Fitting a nanobody to a gamma-glutamylcyclotransferase family protein

How does a binder hold a surface that is part greasy and part charged? On this gamma-glutamylcyclotransferase family protein from Bacillaceae, a helix presents a tryptophan and a leucine among charged side chains, and the neighbouring loops add glutamates and tyrosines. A partner has to cover nonpolar surface while compensating any polar groups it takes away from water.

The target sequence is: MNKTFHVFVYGTLRQHEPNHYLLKKAKCLARQCWTYGVLYDTGFRYPAMVSGTKQRVYGELYEVNEDQLKRLDWLEGYEGEGMANEYDRIIQTVYTDSGTVQAYMYVYSPEKVTTLTEIKSGDWKCHKLSKE

The starting nanobody is: QVQLQESGGGLVQAGGSLRLSCAASEHTFSRYVMGWFRQAPGKEREFVAAIFPSGGSTYYADSVKGRFTISRDNAKRTQYLQMSSLKPEDTAVYYCAARKNKRGGVGEEEFDYWGQGTQVTVSS

Structure prediction before any mutation:
Amino acid sequence: MNKTFHVFVYGTLRQHEPNHYLLKKAKCLARQCWTYGVLYDTGFRYPAMVSGTKQRVYGELYEVNEDQLKRLDWLEGYEGEGMANEYDRIIQTVYTDSGTVQAYMYVYSPEKVTTLTEIKSGDWKCHKLSKE
Amino acid sequence: QVQLQESGGGLVQAGGSLRLSCAASEHTFSRYVMGWFRQAPGKEREFVAAIFPSGGSTYYADSVKGRFTISRDNAKRTQYLQMSSLKPEDTAVYYCAARKNKRGGVGEEEFDYWGQGTQVTVSS
Repeated sequence: MNKTFHVFVYGTLRQHEPNHYLLKKAKCLARQCWTYGVLYDTGFRYPAMVSGTKQRVYGELYEVNEDQLKRLDWLEGYEGEGMANEYDRIIQTVYTDSGTVQAYMYVYSPEKVTTLTEIKSGDWKCHKLSKE
Repeated sequence: QVQLQESGGGLVQAGGSLRLSCAASEHTFSRYVMGWFRQAPGKEREFVAAIFPSGGSTYYADSVKGRFTISRDNAKRTQYLQMSSLKPEDTAVYYCAARKNKRGGVGEEEFDYWGQGTQVTVSS
């Protein structure tokens, strides 16, 4: 049996976003789901979230194989636990209409967002539309 | 502003090996994601391989995986592409590329700085 993983995506990997091609062959498990955290605008045409307990970040849930996960790690600048990563990959609860799932997601550490603008809606696609 | 200079290209028989080098002009080389692209006549420039600043993570195009090895020596401000089991379809101009942002895809638009290229010709 091939190893699979669950990944929550909230930014440029979402459907109709520039990096979604990395997920085109992956099974979409939920088109609307959320996790606890705070979303920020990096100013470089992509967002970053920080884990939290009160606010929500909205996104999508996918099932990926090991090769696909490696390609996501490369995109997000994740080299491994304890490395000098751009995003860290963590596992956290994701809430869907059919229940909860533990999933990988890519996050900033809190010190990386101190100068960034918060996206209060928690939704990258909505944020982009309001700027247009 | 980073200046990149490739070397090591040339003519080689199919099945042979060749090592490309790319020297950088900047002392901040150790902060860059480094890569190699190639362009055959009449084709678009395509990604070959890339390596993170630490040297610990690499990424290869499917067409070269298992045959090419990218590495870097930050003290010498140089990256390398070791090419083995060369095929005629590997014939191309090979370009050294660099970017500061660790996050990014493998498209040429993701890279900020480029060398002038070195010709690799693989004869049958």

All structures and outcomes here come from computer models of the interface, not from measurements. Residues are numbered sequentially along each chain, not by an antibody scheme. Each step makes one mutation in the current lead, the best nanobody so far, and is judged against it.

What happens when we change asparagine 101 to tryptophan in CDR3, the nanobody's third binding loop? Computed binding goes down sharply. Asn101 hydrogen-bonds to the target's Tyr46, whereas the tryptophan lies against target Gly77, Tyr78 and Glu79 and bonds to the backbone of Ala84. These new contacts apparently do not pay for the lost bond or for accommodating a bulky ring.

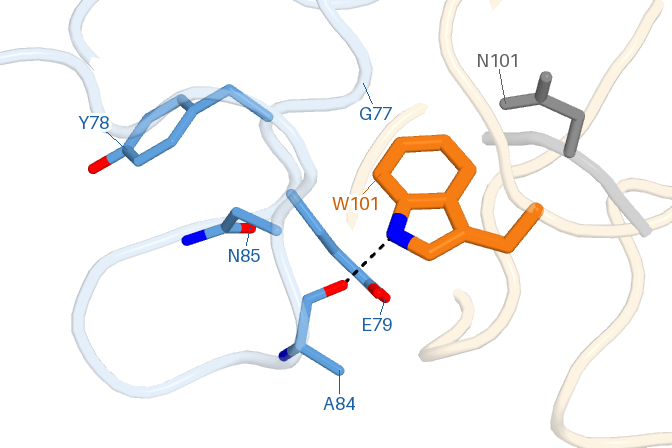
Asparagine 101 to tryptophan near target Gly77, Tyr78, Glu79 and Ala84, with the old side chain gray, the new one orange and the target blue. Here and below, any dashes link polar atoms that lie close in one sampled model; the text counts only contacts that most of the models share.

Staying in CDR3, what about arginine 103 to tyrosine? The variant is predicted to bind far more weakly. Arg103 forms a salt bridge with the target's Glu76, hydrogen-bonds to its Thr12 and rests against its Tyr46 and Tyr87. Tyrosine cannot supply the positive charge, a likely cause, though the variant has no reliable modelled placement to inspect.

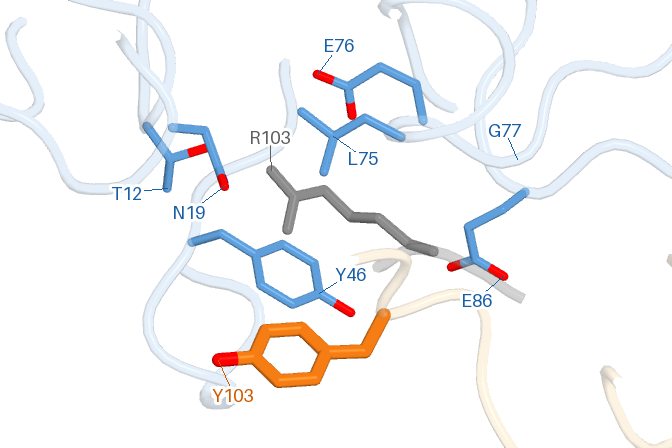
Arginine 103 to tyrosine, overlaid on the earlier pose near target Thr12, Tyr46 and Glu76.

How does CDR2 respond if we take phenylalanine 52 to leucine? The mutation is predicted to be tolerated, with no clear gain, so Phe52 stays. Both side chains cover the target's Trp74, Gly77 and Glu79, suggesting that an aromatic ring is optional. Nearby contacts shuffle, with the binder's Val106 meeting Trp74 as its Val33 lets go.

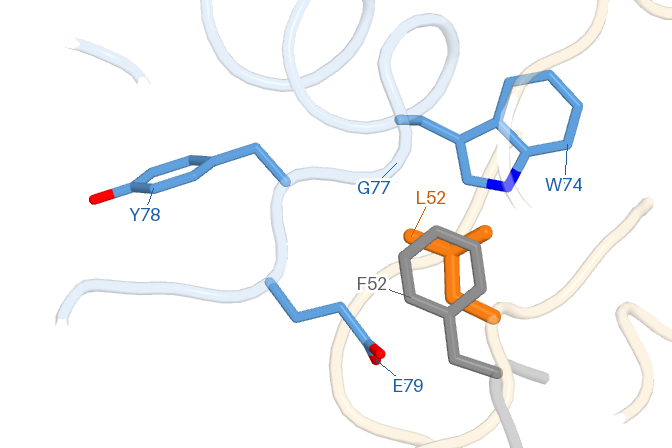
Phenylalanine 52 to leucine beside target Trp74, Gly77 and Glu79.

What follows from changing glycine 104 to isoleucine in CDR3? This is expected to reduce affinity greatly. Gly104 makes a backbone-to-backbone hydrogen bond with the target's Leu75, which requires the chains to come close. A branched side chain may obstruct that approach or distort the loop, but the variant's position is too uncertain to tell.

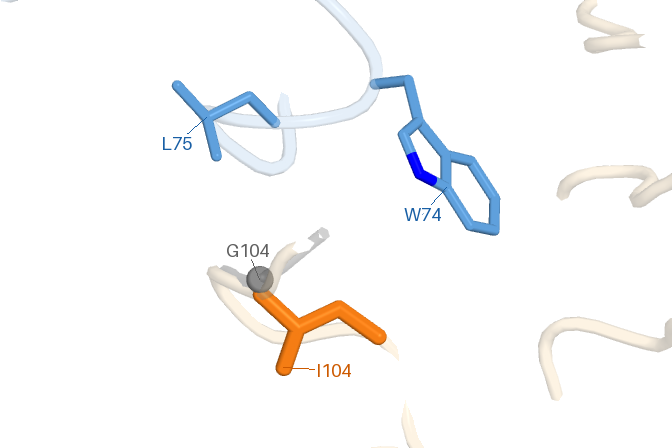
Glycine 104 to isoleucine beside target Trp74 and Leu75.

Suppose we change isoleucine 51 to asparagine in CDR2? The result is predicted to be severely damaging, and no dependable pose emerges. Ile51 only grazes the target's Trp74, so direct contact explains little. This position usually faces a nanobody's core, where a polar amide could unsettle the support for the loop.

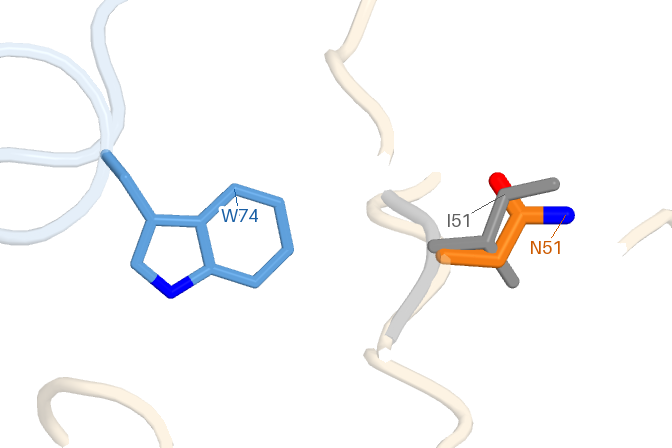
Isoleucine 51 to asparagine, overlaid on the earlier pose near target Trp74.

And glycine 56 to valine, further along CDR2? Computed binding goes up, and this variant becomes the current lead. Gly56 just brushes the target's Glu79, and Val56 makes no persistent contact with the target, so the contacts do not explain the gain. Valine may restrict the loop's flexibility in a useful way.

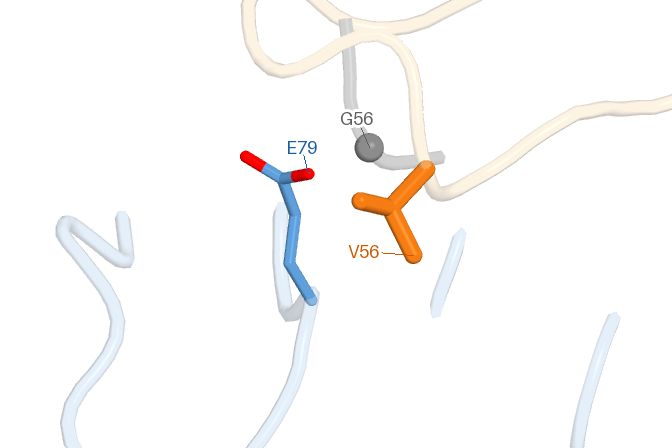
Glycine 56 to valine near target Glu79.

With Val56 in place, what does arginine 99 to glutamate do in CDR3? The nanobody is predicted to bind much more weakly, without a trustworthy pose. Arg99 has only marginal contact with the target's Trp74. Reversing its charge could be unfavourable near the target's glutamates, or could disturb interactions that shape CDR3.

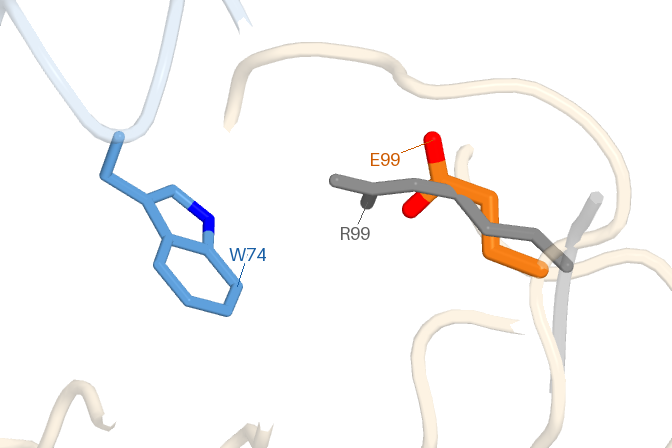
Arginine 99 to glutamate, overlaid on the earlier pose near target Trp74.

Where does serine 57 to glycine in CDR2 leave us? Computed binding is essentially unchanged, and the serine is kept. Ser57 rests against the target's Glu79, while glycine gives up that contact and merely skims its Trp74. The serine side chain seems to contribute little.

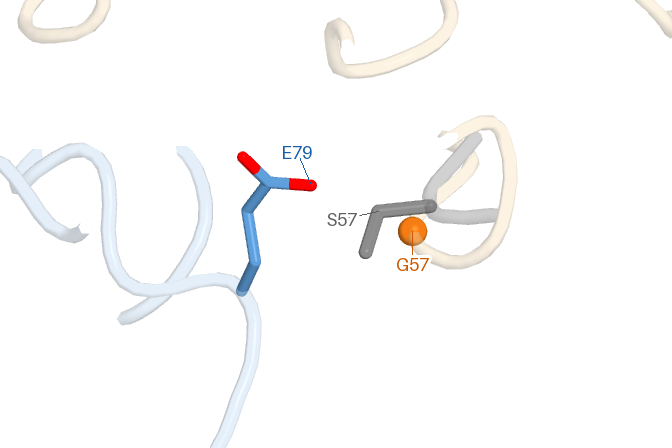
Serine 57 to glycine beside target Glu79.

Back in CDR2's position 51, how does isoleucine 51 to phenylalanine fare? It is expected to reduce affinity steeply, and the model cannot place the variant with confidence. Again, the isoleucine's slight touch on target Trp74 is a poor explanation. Phenylalanine is nonpolar, so together with the asparagine result this suggests that shape within the nanobody matters as well as greasiness.

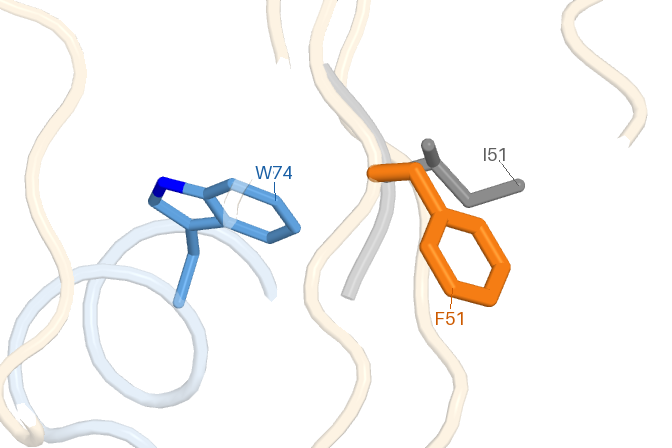
Isoleucine 51 to phenylalanine, overlaid on the earlier pose near target Trp74.

What do you expect from threonine 58 to tyrosine, also in CDR2? It is predicted to be highly damaging. Thr58 hardly reaches the target's Trp74, and the variant has no reliable pose, so the contacts leave the cause open. Replacing a compact, strand-favouring residue with a large ring may disturb this edge of the loop.

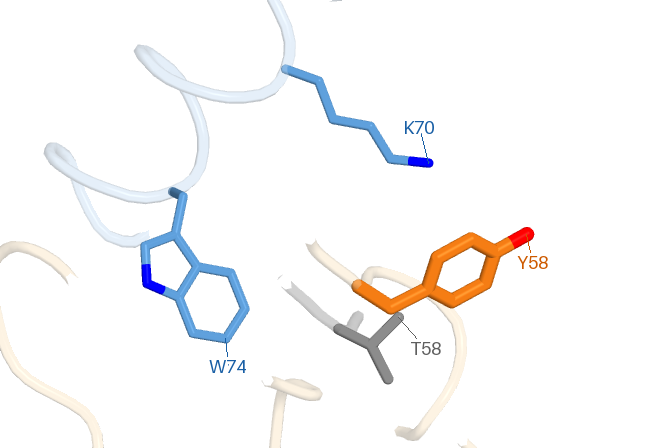
Threonine 58 to tyrosine near target Lys70 and Trp74.

Next door, what comes of serine 57 to isoleucine? The variant is predicted to bind more weakly. Isoleucine keeps the serine's contact with the target's Glu79 and adds packing on its Trp74. The likely cost is a larger, purely hydrocarbon group beside a carboxylate, shielding it from water without offering a hydrogen bond.

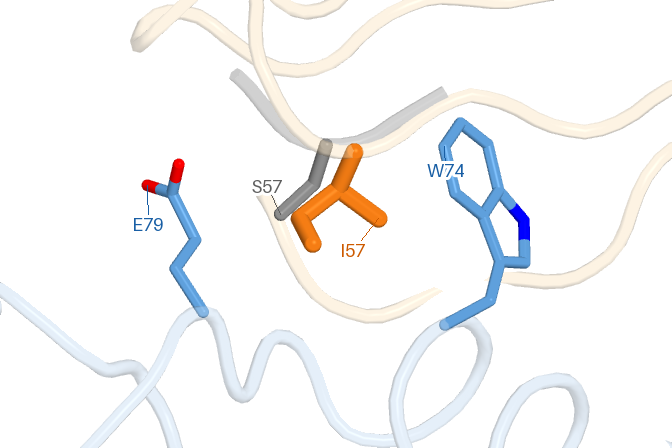
Serine 57 to isoleucine beside target Trp74 and Glu79.

Returning to CDR3, what if we change arginine 99 to tyrosine? Computed binding goes down a long way, with no convincing pose. Since a neutral ring fares poorly just as glutamate does, repulsion cannot be the whole account. With so little contact on target Trp74, Arg99 may matter through its positive charge or by organizing its own loop.

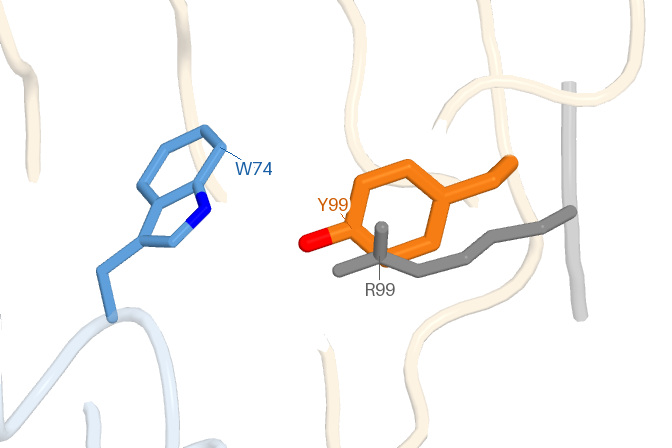
Arginine 99 to tyrosine near target Trp74.

What is the effect of taking phenylalanine 52 to glycine in CDR2? This is predicted to be tolerated, leaving the current lead unchanged. The ring's packing on target Trp74, Gly77 and Glu79 dwindles to faint contact, and the binder's Lys102 loses its salt bridge to Glu79. However, the binder's Ser57 now packs on Trp74 and its Gly104 gains a backbone hydrogen bond to that residue, which may compensate.

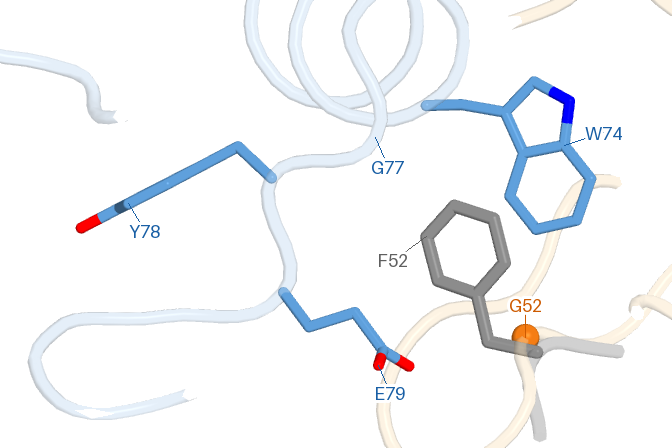
Phenylalanine 52 to glycine beside target Trp74, Gly77 and Glu79.

How about serine 57 to threonine in the same loop? This is expected to enhance affinity, and Thr57 joins Val56 in the current lead. Where serine simply leans on the target's Glu79, threonine also hydrogen-bonds to it and packs against Trp74. Compare the alternatives: glycine offers neither interaction, and isoleucine offers only the packing. A methyl group paired with a hydroxyl appears to suit this boundary between ring and charge.

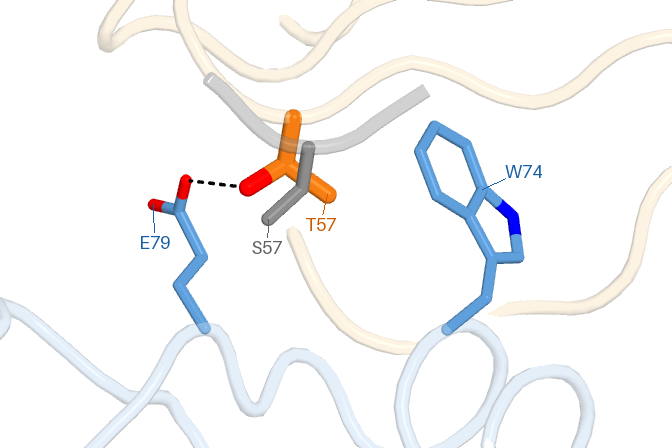
Serine 57 to threonine beside target Trp74 and Glu79.

What happens in CDR3 with arginine 103 to tryptophan? The variant is predicted to bind far more weakly and has no credible placement. In the current lead, Arg103 retains its salt bridge to target Glu76 and its bond to Thr12, while packing on Tyr46, Leu75, Glu86 and Tyr87. Like tyrosine, tryptophan lacks the flexible, positively charged arm that this acidic, aromatic patch seems to favour.

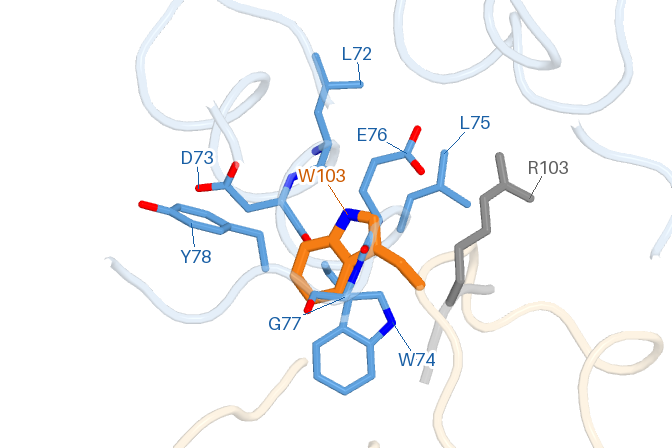
Arginine 103 to tryptophan, overlaid on the earlier pose near target Leu75, Glu76 and Gly77.

And if we change tyrosine 59 to methionine in CDR2? The mutation is predicted to be advantageous and is carried forward. Tyr59 packs on the target's Arg71 and Trp74, and Met59 keeps both while adding Lys70. A flexible nonpolar chain may fit the hydrocarbon stems of lysine and arginine better than a rigid ring. The binder's Gly104 also gains a backbone hydrogen bond to Trp74, so the benefit need not be entirely local.

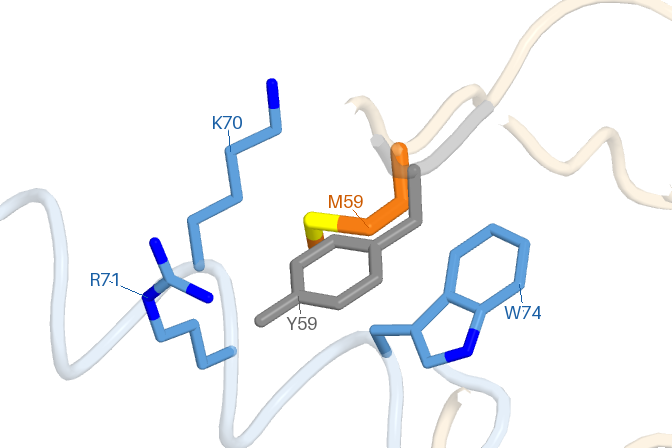
Tyrosine 59 to methionine beside target Lys70, Arg71 and Trp74.

The best design overall therefore carries Val56, Thr57 and Met59, all in CDR2. It has a confidently modelled interface and is predicted to bind much more tightly than the starting nanobody.

Its sequence is: QVQLQESGGGLVQAGGSLRLSCAASEHTFSRYVMGWFRQAPGKEREFVAAIFPSGVTTMYADSVKGRFTISRDNAKRTQYLQMSSLKPEDTAVYYCAARKNKRGGVGEEEFDYWGQGTQVTVSS

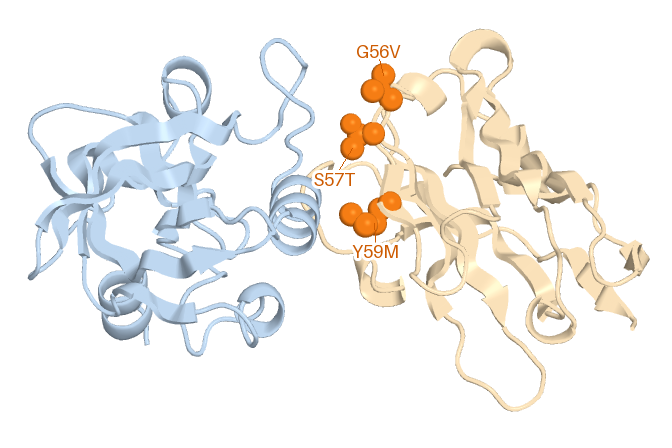
The final complex, with the target pale blue, the nanobody pale orange and the changed side chains as orange spheres.

So what does this target want from a binder? The predictions favour surrounding its Trp74 with mostly nonpolar groups, here the binder's Val33, Ala50, Phe52, Thr57, Met59 and Val106, although position 52 can be smaller. They favour a compact hydroxyl-bearing residue at binder position 57 and a flexible nonpolar one at 59. Around this centre, the binder's Arg103 pairs with target Glu76, and its Ser54, Thr57 and Lys102 engage target Glu79. Framework residues Asp62 and Lys65 form salt bridges with target Arg71 and Asp67 respectively, though no step tests them.

In the binder, the predictions also favour glycine at 104 for close backbone contact, valine at 56, and keeping Ile51, Thr58 and Arg99 despite their scant contact with the target. They argue against large aromatic rings at positions 51, 58, 99, 101 and 103, and against extra hydrocarbon at 57 that brings no polar partner for the target's Glu79.